# Side-chain changes in a nanobody designed against mouse Wdr54

## The target surface

The surface considered here lies near the N-terminus of mouse WD repeat-containing protein 54 (Wdr54). It comprises a short helical turn, several strands and nearby loops, and it presents both charged and nonpolar side chains. The binder is a nanobody (VHH). All structures and binding effects described here are computed, not measured.

Target sequence: MFRRERSIPLRSSAAALSNNLSVLQLPARDLTHFGVVHGPSAQLLSAAPEGVPLAQRQLHVKEGAGVSPPLITQVHWCVLPFRVLLVLTSHRGIQMYESDGSVMVYWHALDSGDASSVQAMFARGIAASVHFICVGTCSGRVLVFDIPAKGPNIVLSEELAGHQTPITDIATERAQGQDGVADMVTADDSGVLCVWRSGPEFTLLTRIPGFGVPCPSVQLWQGIVAAGYGNGQVRLYDASTGALHVQISAHARTISALDLAPEVGKLLSAAEDTFVHIWKLNRNPESGSIEVEHCHGECISDTQVCGARFCDPLGSSFAVTGYDLAEILRFGTV

Starting design: EVQLLESGGGEVQPGGSLRLSCAASGFTFSSYDISWYRQAPGKQREWVSTIRSGGRTNYAESVKGRFTISRDNAKNTLYLQMSSLRAEDTAVYYCAAYSDYWSLSYDYWGQGTLVTVKP

Structure prediction before any mutation:
């Protein structure tokens, strides 16, 4: 059973963006870092488990000569085997920082074109896959950056083609990995999903067609693709075959966040309908079918949820951001 | 020069107690979060306990109720009181300090002190 705990104040409210909460769990330090976007700024907060704020920092979209608006789409801590980078995506490009946000180590401009295109350009969707950071774009291309163990020598090594509409979210396999290989799922505004395997080149394993509804948020765990859709459905697919196993009318409105507690197989879904639900995922050992059980429902008083994340791998606590809400709400088990 | 020097290790019977110390110098000890880590032979280094600059403590699940971390800012010294010791507590114990809430890597590490819990 979850109950409300101390909230963490924000200097600015969360913007109405899907996946607008990033979490870096630091259990050895008894700390959690939070990232929340509002317009041209991302707020970074460091807090104790009781919700006591200890430090804060702000990041800003890079100044430039282009006409693109200075709007951030996401911030995310990318945990690699040898370093952690904080990645910020925006209408101007991709900014990568040391994990504390103090030093920008890499900048990738999106379309500094002369025509100063009236078409919106943006990056959206961020995940780490082995030693790569993958970032989605509005064209449906996914940019793959090769990240060195130290220093700023980051290289755009590959572009993945599998989508024809803007990328909404990217997620890497949450289960324990193997020998420098990780599977990754990408999602787009048409609801198409692609499952990739990392390697010398990324390989497309599975393509799951859309059904006319955007897919703002995805997760991948033990070969299960969990997808949250603009119509409030949660769908669970087998990652290797693309087969739909479970379809849940989980929410009345757009799902804006999914997260997973990998040690216990719990899925969190959150939506503009003001609800957060927690589900338990399993596979039937005889048939291999994916099964789901509802564990918890939480009503977030009068706000559209923008982001929701577990704060620990066991799913014992989670945090929530809401549109125009100037605090991060926190919930924990007894 | 910054130094963290562990002491107090030794051999002990199961169920016994030991008190480890970590003497710090060369930095403002009272401003740092300080942790104990341990590394058993052939295993990766694992977190044991942390005490913050403000005094709040936390512990790995494997040692809760048996180990107590404390600090004496006047003496620039970190302590780990270990009780109800078990064979699986056998390891080299290290202290480590963070300079900043945002840092993911420890600024300073000690050389370690060996604790052996005899079967």
């Amino acid at each position: 059973m979850f109950r409300r705990e101390r909230s963490i104040p924000l200097r600015s409210s969360a913007a109405a963006l899907s996946n607008n909460l990033s979490v870096l769990q630091l259990p050895a330090r008894d700390l959690t870092h939070f990232g929340v976007v509002h317009g041209p700024s991302a707020q970074l907060l460091s807090a104790a488990p009781e919700g006591v704020p200890l430090a804060q920092r702000q990041l800003h979209v890079k100044e430039g000569a282009g006409v693109s608006p200075p709007l951030i789409t996401q911030v995310h801590w990318c945990v690699l085997p040898f370093r952690v980078l904080l990645v910020l995506t925006s209408h101007r490009g991709i900014q990568m920082y040391e994990s504390d946000g103090s030093v920008m180590v890499y900048w990738h401009a999106l379309d500094s074109g002369d025509a100063s295109s009236v078409q919106a350009m943006f990056a959206r969707g961020i995940a780490a896959s082995v030693h790569f950071i993958c970032v989605g774009t509005c064209s449906g291309r996914v940019l793959v950056f090769d990240i060195p163990a130290k220093g700023p020598n980051i290289v755009l090594s590959e572009e993945l083609a599998g989508h024809q509409t803007p990328i909404t979210d990217i997620a890497t396999e949450r289960a324990q990995g193997q020998d420098g290989v990780a599977d990754m799922v990408t999602a787009d505004d048409s609801g198409v999903l692609c499952v990739w395997r990392s390697g010398p080149e990324f390989t497309l394993l599975t393509r799951i067609p859309g059904f006319g509804v955007p897919c703002p948020s995805v997760q991948l765990w033990q070969g299960i693709v969990a997808a949250g859709y603009g119509n409030g459905q949660v769908r669970l697919y087998d990652a290797s075959t693309g087969a739909l196993h479970v379809q849940i009318s989980a929410h009345a409105r757009t799902i804006s966040a999914l997260d997973l507690a990998p040690e216990v197989g719990k899925l969190l879904s959150a939506a503009e309908d003001t609800f957060v639900h927690i589900w338990k995922l399993n596979r039937n050992p005889e048939s291999g079918s994916i099964e789901v059980e509802h564990c918890h429902g939480e009503c977030i008083s009068d706000t559209q949820v923008c982001g929701a994340r577990f704060c620990d791998p066991l799913g014992s606590s989670f945090a929530v951001t809401g549109y125009d809400l100037a605090e991060i709400l926190r919930f924990g088990t007894v | 020069e910054v130094q963290l020097l562990e002491s107090g290790g030794g051999e002990v019977q199961p169920g016994g107690s030991l008190r480890l110390s970590c003497a710090a110098s060369g930095f403002t000890f009272s401003s740092y979060d300080i942790s104990w880590y341990r590394q058993a032979p052939g295993k990766q280094r694992e977190w044991v306990s942390t005490i913050r600059s403000g005094g709040r403590t936390n512990y790995a699940e494997s040692v809760k109720g048996r180990f107590t971390i404390s600090r004496d800012n006047a003496k620039n010294t970190l302590y780990l009181q270990m009780s109800s010791l078990r064979a699986e507590d056998t390891a080299v114990y290290y202290c480590a300090a963070y300079s900043d809430y945002w840092s993911l890597s420890y600024d300073y590490w000690g050389q370690g002190t060996l604790v052996t819990v005899k079967p």

Residues are numbered sequentially along each chain, not by an antibody scheme. Every change is in the binder and is made to the working design, the best one so far, against which it is judged. The starting design fills that role first, although it cannot be placed reliably on the target.

## The three binding loops

Design 1. When R56S in CDR2 and S105G in CDR3 are put into the binder, predicted affinity stays as poor as before. The changes remove a positive charge from one loop and allow more backbone freedom in the other. Neither sequence docks convincingly, so there are no contacts to interpret, and the starting design is kept.

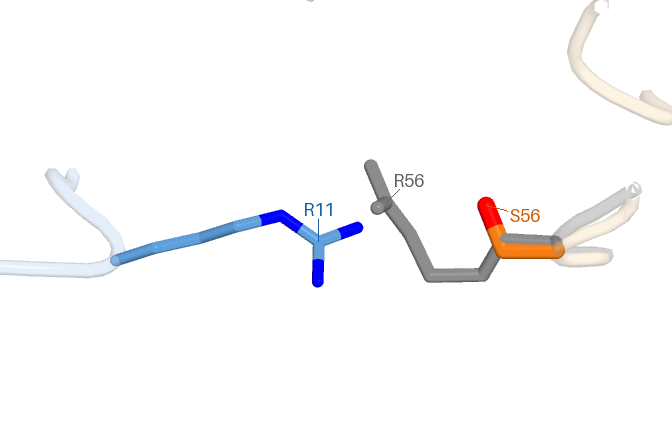
R56S near target R11, with the old binder laid onto the new pose; in the close-ups, old side chains are gray, new ones orange and target residues blue. The close-ups each come from a single predicted structure, whose polar contacts are dashed; the text counts only contacts that most of the models share.

Design 2. Here D33E in CDR1 is examined, and modelled binding is unaffected by it. Glutamate carries the same negative charge one methylene farther from the backbone, but that reach alone does not settle the binder on a site. The change is set aside.

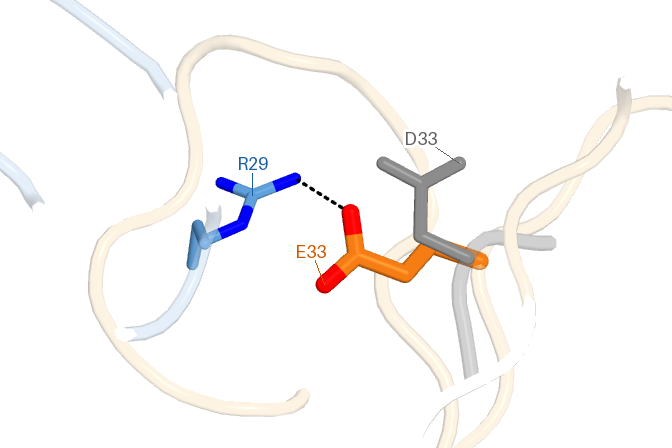
D33E, shown with target R29.

Design 3. Adding A97R at the base of CDR3 should make binding no different. A long, positive side chain replaces a methyl group, yet the binder's position remains undefined. The starting design is still the working design.

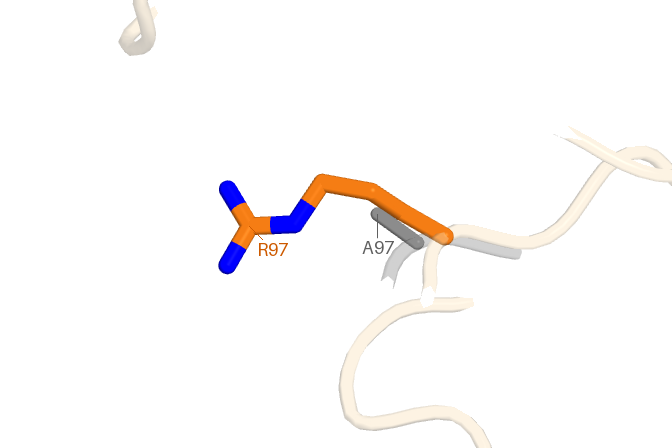
A97R, with no target residue close enough to draw.

Design 4. For D33E, R56H and S105E together, the prediction is enhanced binding. A defined complex now appears, in which binder E33 lies against target R29 and forms a salt bridge with it, while binder H56 hydrogen-bonds to target D30. Binder E105 has no lasting contact.

An acid opposite the arginine and a hydrogen-bond donor opposite the aspartate are a plausible match for the target's helical turn. D33E was insufficient alone, however, so the gain belongs to the combination. All three changes enter the working design.

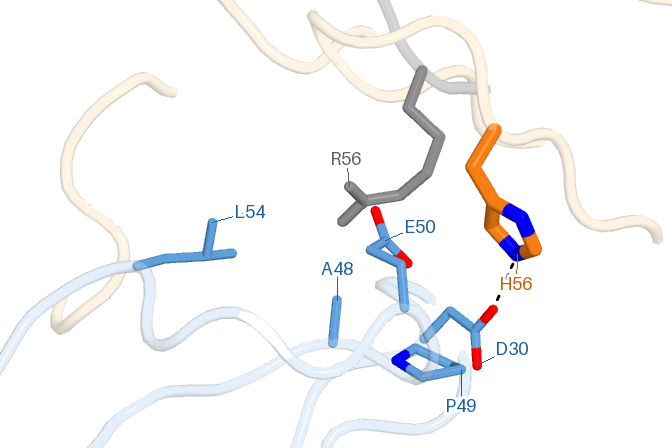
R56H, shown with target D30, A48, P49, E50 and L54.

Design 5. W102M in CDR3 gives about the same predicted binding. Binder W102 lies against a broad patch made of target H33, L44, L45, S46, A55, Q56, R57 and D100, whereas the methionine version can no longer be placed with confidence. A slender, flexible chain probably covers this patch less well than an indole ring, so the contacts do not explain the level outcome. The working design keeps W102.

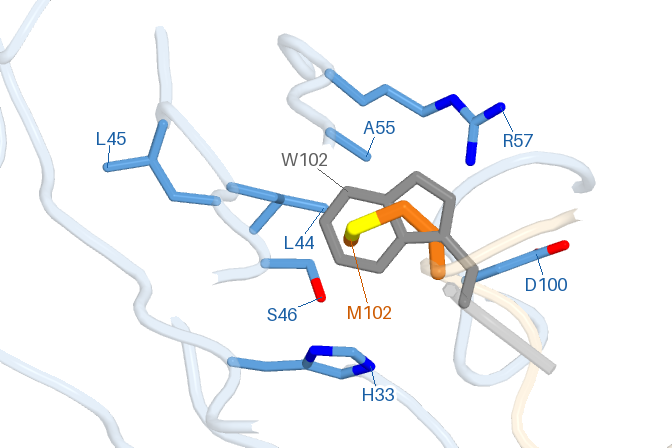
W102M, shown with target H33, L44, L45, S46, A55, R57 and D100.

Design 6. Swapping in E33Y, H56S and E105S is expected to leave a weaker binder. The defined complex disappears, and with it the salt bridge to target R29 and the hydrogen bond to target D30. Tyrosine lacks the charge of glutamate and serine lacks the reach of histidine, so either could contribute, though the effects are not separated. None of these changes is kept.

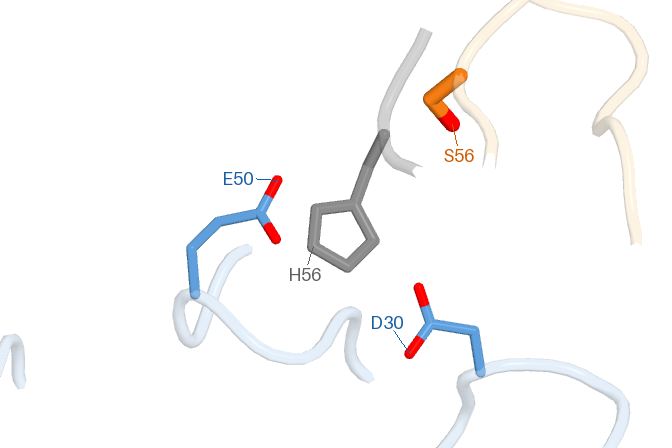
H56S, shown with target D30 and E50.

## CDR3 and its neighbours

Design 7. When Y106M and Y108H are put into CDR3, predicted affinity rises. Neither position touches the target consistently, before or after. Elsewhere, binder W47 leaves target A28 and binder H56 loses its hydrogen bond to target D30, but binder D100 is also no longer close to the like-charged target D100. Relief of that repulsion may outweigh the losses, although the link to the changed residues is indirect. Both changes are carried forward.

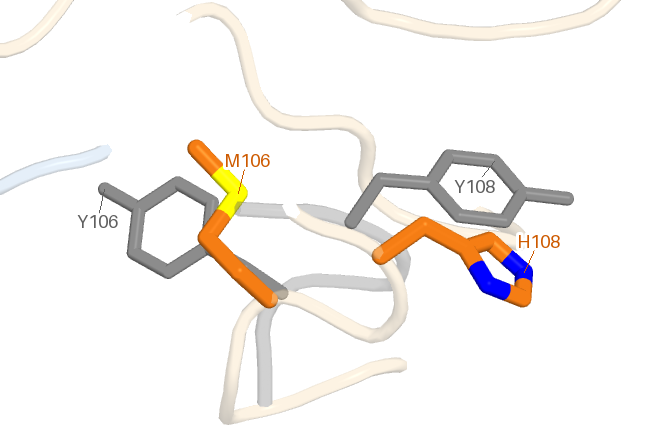
Y106M and Y108H, with no target residue close enough to draw.

Design 8. Here E33Q in CDR1 and S103Q in CDR3 are examined, and computed binding is slightly diminished by them. Neutral Q33 gives up the salt bridge to target R29 and only grazes target L54, while position 103 keeps its backbone hydrogen bond to R29.

Other contacts shift as well. Binder Y37 and W47 engage target A28, binder R52 and Y101 lose hydrogen bonds to target R29, and binder L104 parts from target S99. The missing charge is a likely cause of the decline, but it is not tested alone. The working design is unchanged.

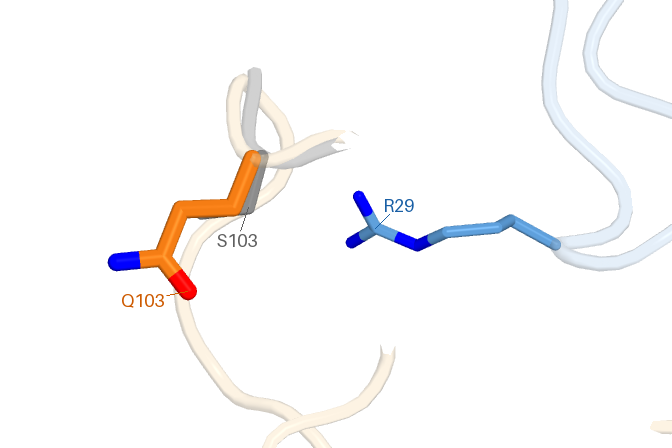
S103Q, shown with target R29.

Design 9. Adding G54R in CDR2 and A97R in CDR3 should make binding tighter. Like the small residues they replace, the arginines make no persistent contact with the target. However, binder W47 returns to target A28, binder H56 regains its hydrogen bond to target D30, and binder N58 gains one to the backbone of target P27. This suggests an indirect improvement in how the binder sits on the helical turn. Both changes are adopted, including A97R, which did nothing for the starting design.

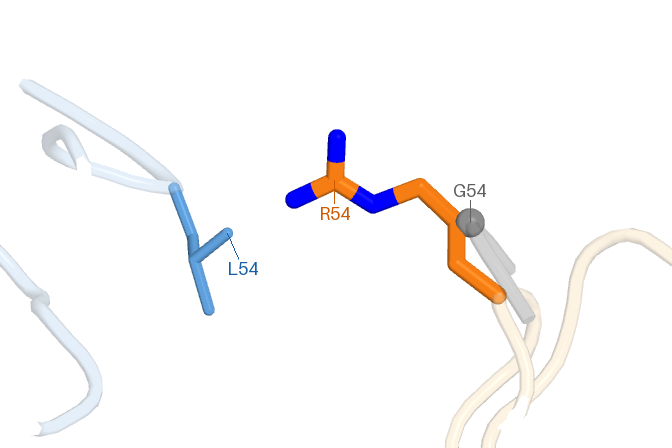
G54R, shown with target L54.

Design 10. For L104M in CDR3, the prediction is greatly reduced binding. Binder L104 nestles among target L24, L26, V84 and S99, a mostly nonpolar cluster, and with methionine no reliable complex remains. Both side chains are hydrophobic, so the site probably depends on the compact, branched shape of leucine, which a linear and more flexible chain does not reproduce. L104 stays.

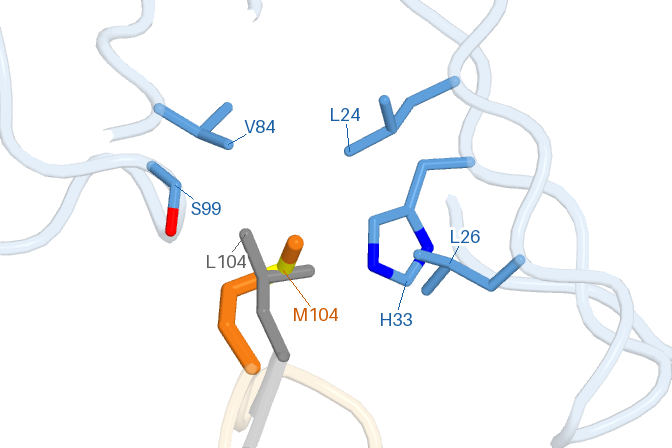
L104M, shown with target L24, L26, H33, V84 and S99.

## The loops around the target's helical turn

Design 11. T50H in CDR2, with Y98W and H108V in CDR3, gives a better predicted binder. Binder T50 hydrogen-bonds to the backbone of target A28, whereas H50 rests against target R29. Binder W98 lies against R29 as the tyrosine did, and position 108 still has no stable contact. Aromatic rings often pair well with the flat guanidinium group of arginine, so closer enclosure of R29 is a reasonable inference, though no single change can be credited. All three join the working design.

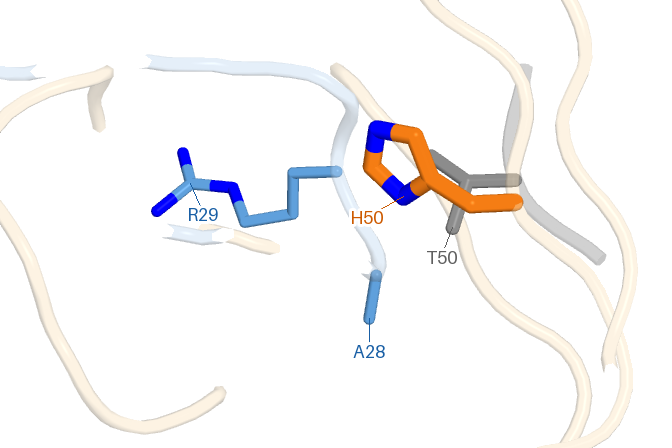
T50H, shown with target A28 and R29.

Design 12. Swapping in E33W and S103E is expected to leave a far weaker binder. In the working design both positions engage target R29, E33 through its salt bridge and S103 through a backbone hydrogen bond. After the changes, the binder has no dependable placement. Tryptophan removes a complementary charge and adds bulk, while glutamate puts a charge between the hydrophobic binder residues W102 and L104. Either may be responsible, and both are discarded.

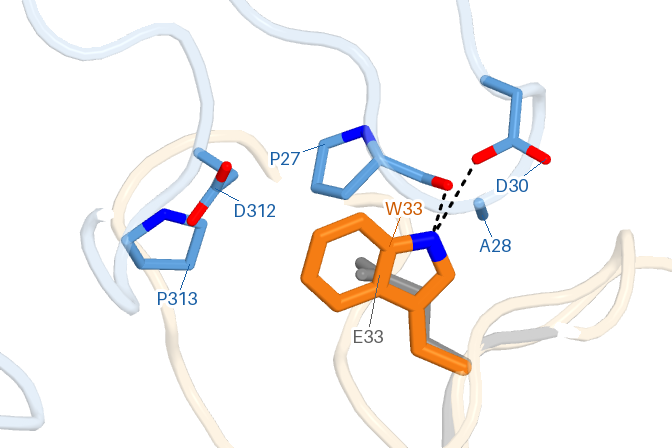
E33W, with the old binder laid onto the new pose, shown with target P27, A28, D30, D312 and P313.

Design 13. When I34M is put into CDR1, predicted affinity roughly holds. Neither residue maintains contact with the target, as expected of a position that usually faces the nanobody core. A salt bridge between binder R52 and target E50 is lost at little apparent cost, which suggests that it contributes little. The working design keeps I34.

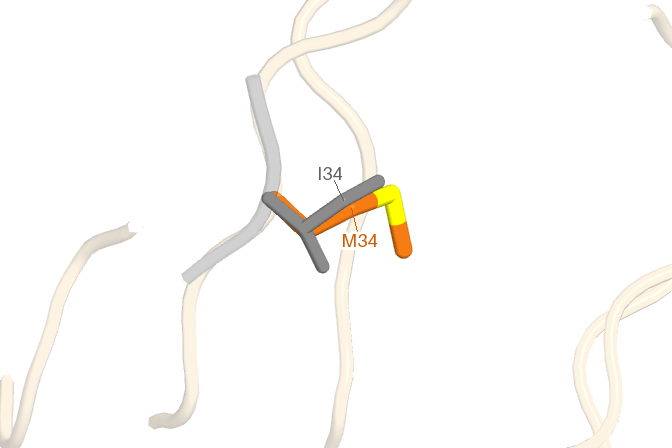
I34M, with no target residue close enough to draw.

Design 14. Here R54G in CDR2 and D100N in CDR3 are examined, and modelled binding is slightly enhanced by them. Position 54 returns to glycine and still has no regular partner on the target. Binder N100 preserves the backbone hydrogen bond to target R29 that the aspartate made. Removing a negative charge that earlier lay near target D100 could help, but the unchanged contacts do not establish a cause. Both changes are carried forward.

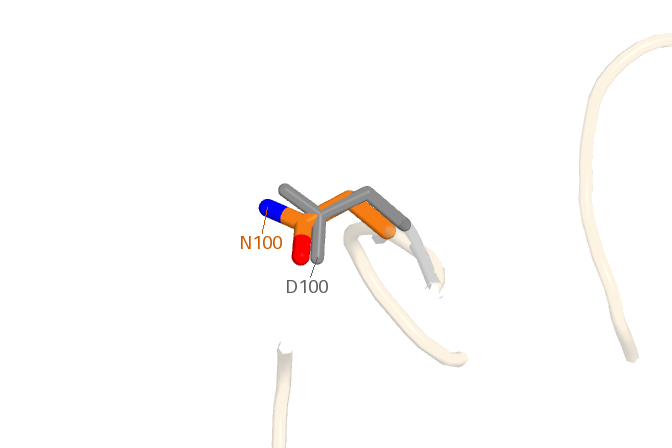
D100N, with no target residue close enough to draw.

Design 15. Adding I34M in CDR1, with W98Y and M106L in CDR3, should make binding little different. Binder Y98 takes over the contact of W98 with target R29, and positions 34 and 106 remain without firm contacts. Binder H56 now rests against target D30, while binder Y101 loses touch with target L31, shifts that may offset each other. The changes are not adopted.

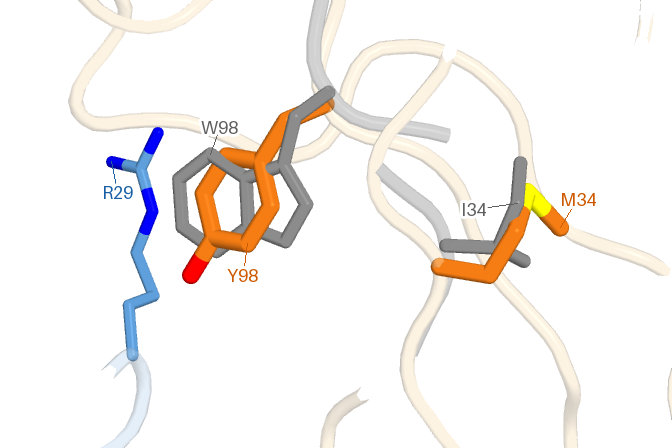
W98Y and I34M, shown with target R29.

Design 16. For S103A in CDR3, the prediction is essentially no effect on binding. The hydrogen bond to target R29 uses the binder's backbone, so alanine makes it as serine does, and the hydroxyl appears dispensable. Again binder H56 gains packing against target D30, and binder Y101 leaves target L31. The working design keeps S103.

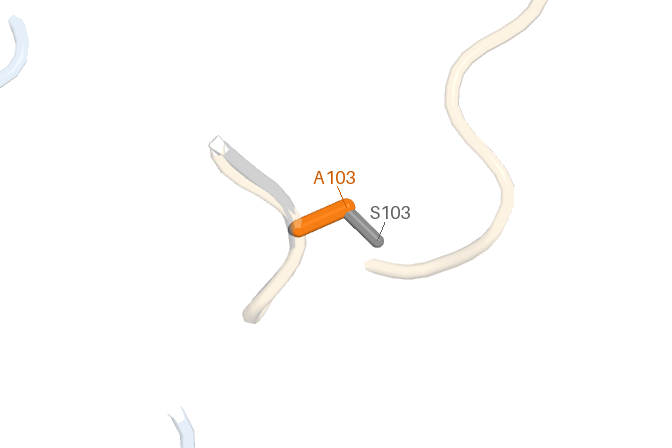
S103A, with no target residue close enough to draw.

Design 17. W98Y alone gives no appreciable change in predicted binding. Either ring lies against target R29. Binder H56 gains packing against target D30 and a hydrogen bond to target E50, while binder Y101 loses its contact with target L31. The larger ring thus seems unnecessary in this setting, which hints that the gain in design 11 owed more to the accompanying changes. W98 is retained.

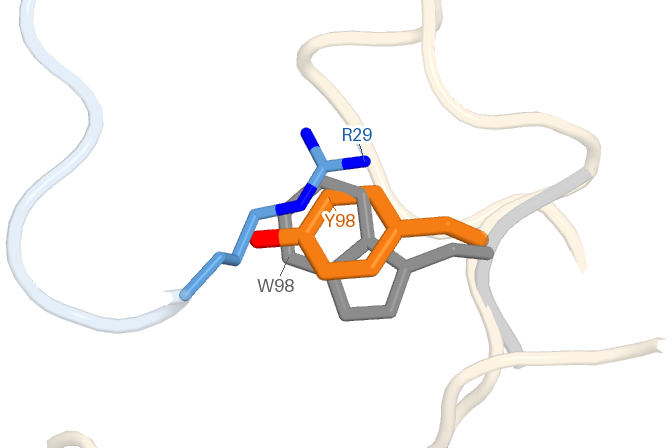
W98Y, shown with target R29.

## The whole interface

The best design overall is design 14, which has a confidently modelled interface and is predicted to bind far better than the starting design. Its net changes are D33E, T50H, R56H, A97R, Y98W, D100N, S105E, Y106M and Y108V.

Final design: EVQLLESGGGEVQPGGSLRLSCAASGFTFSSYEISWYRQAPGKQREWVSHIRSGGHTNYAESVKGRFTISRDNAKNTLYLQMSSLRAEDTAVYYCARWSNYWSLEMDVWGQGTLVTVKP

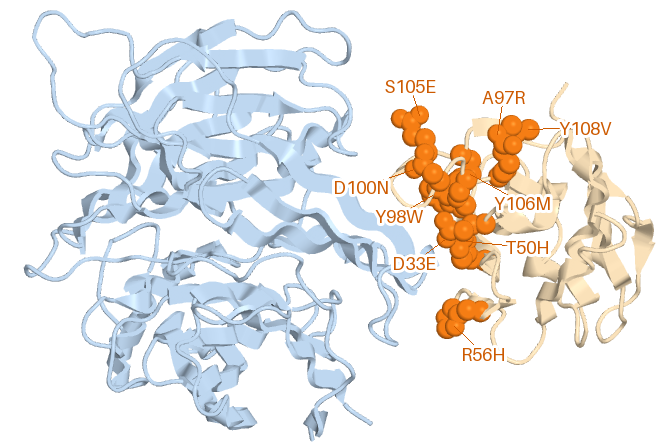
The whole final complex, with the target pale blue, the binder pale orange and the side chains that differ from the start as orange spheres.

The predictions favor a binder that surrounds target R29. Glutamate at binder position 33 supplies the opposite charge, H50 and either tryptophan or tyrosine at 98 supply ring surfaces, and the backbone at 100, 101 and 103 supplies hydrogen bonds. Serine and alanine serve about equally at 103, and neutral asparagine is compatible with the bond at 100. Binder R52, H56 and N58 add hydrogen bonds along target P27 to D30, while framework W47 covers target A28.

On the neighbouring strands, the predictions favor hydrophobic CDR3 side chains of suitable shape. The clearest case is leucine at binder position 104, against target L24, L26 and V84. Binder Y101 covers target L31 and L54, and binder W102 spans the broad patch around target L44 and A55, although the case for tryptophan rests on a better-defined complex and not on stronger predicted binding.

The changes to avoid are methionine at 104 and, less certainly, loss of the acid at 33, which fares worse in every combination tried but is never tested alone. Positions without direct contacts, such as 97, 106 and 108, also deserve attention, since combinations that include them improve predicted binding, possibly by adjusting how the loops meet the target.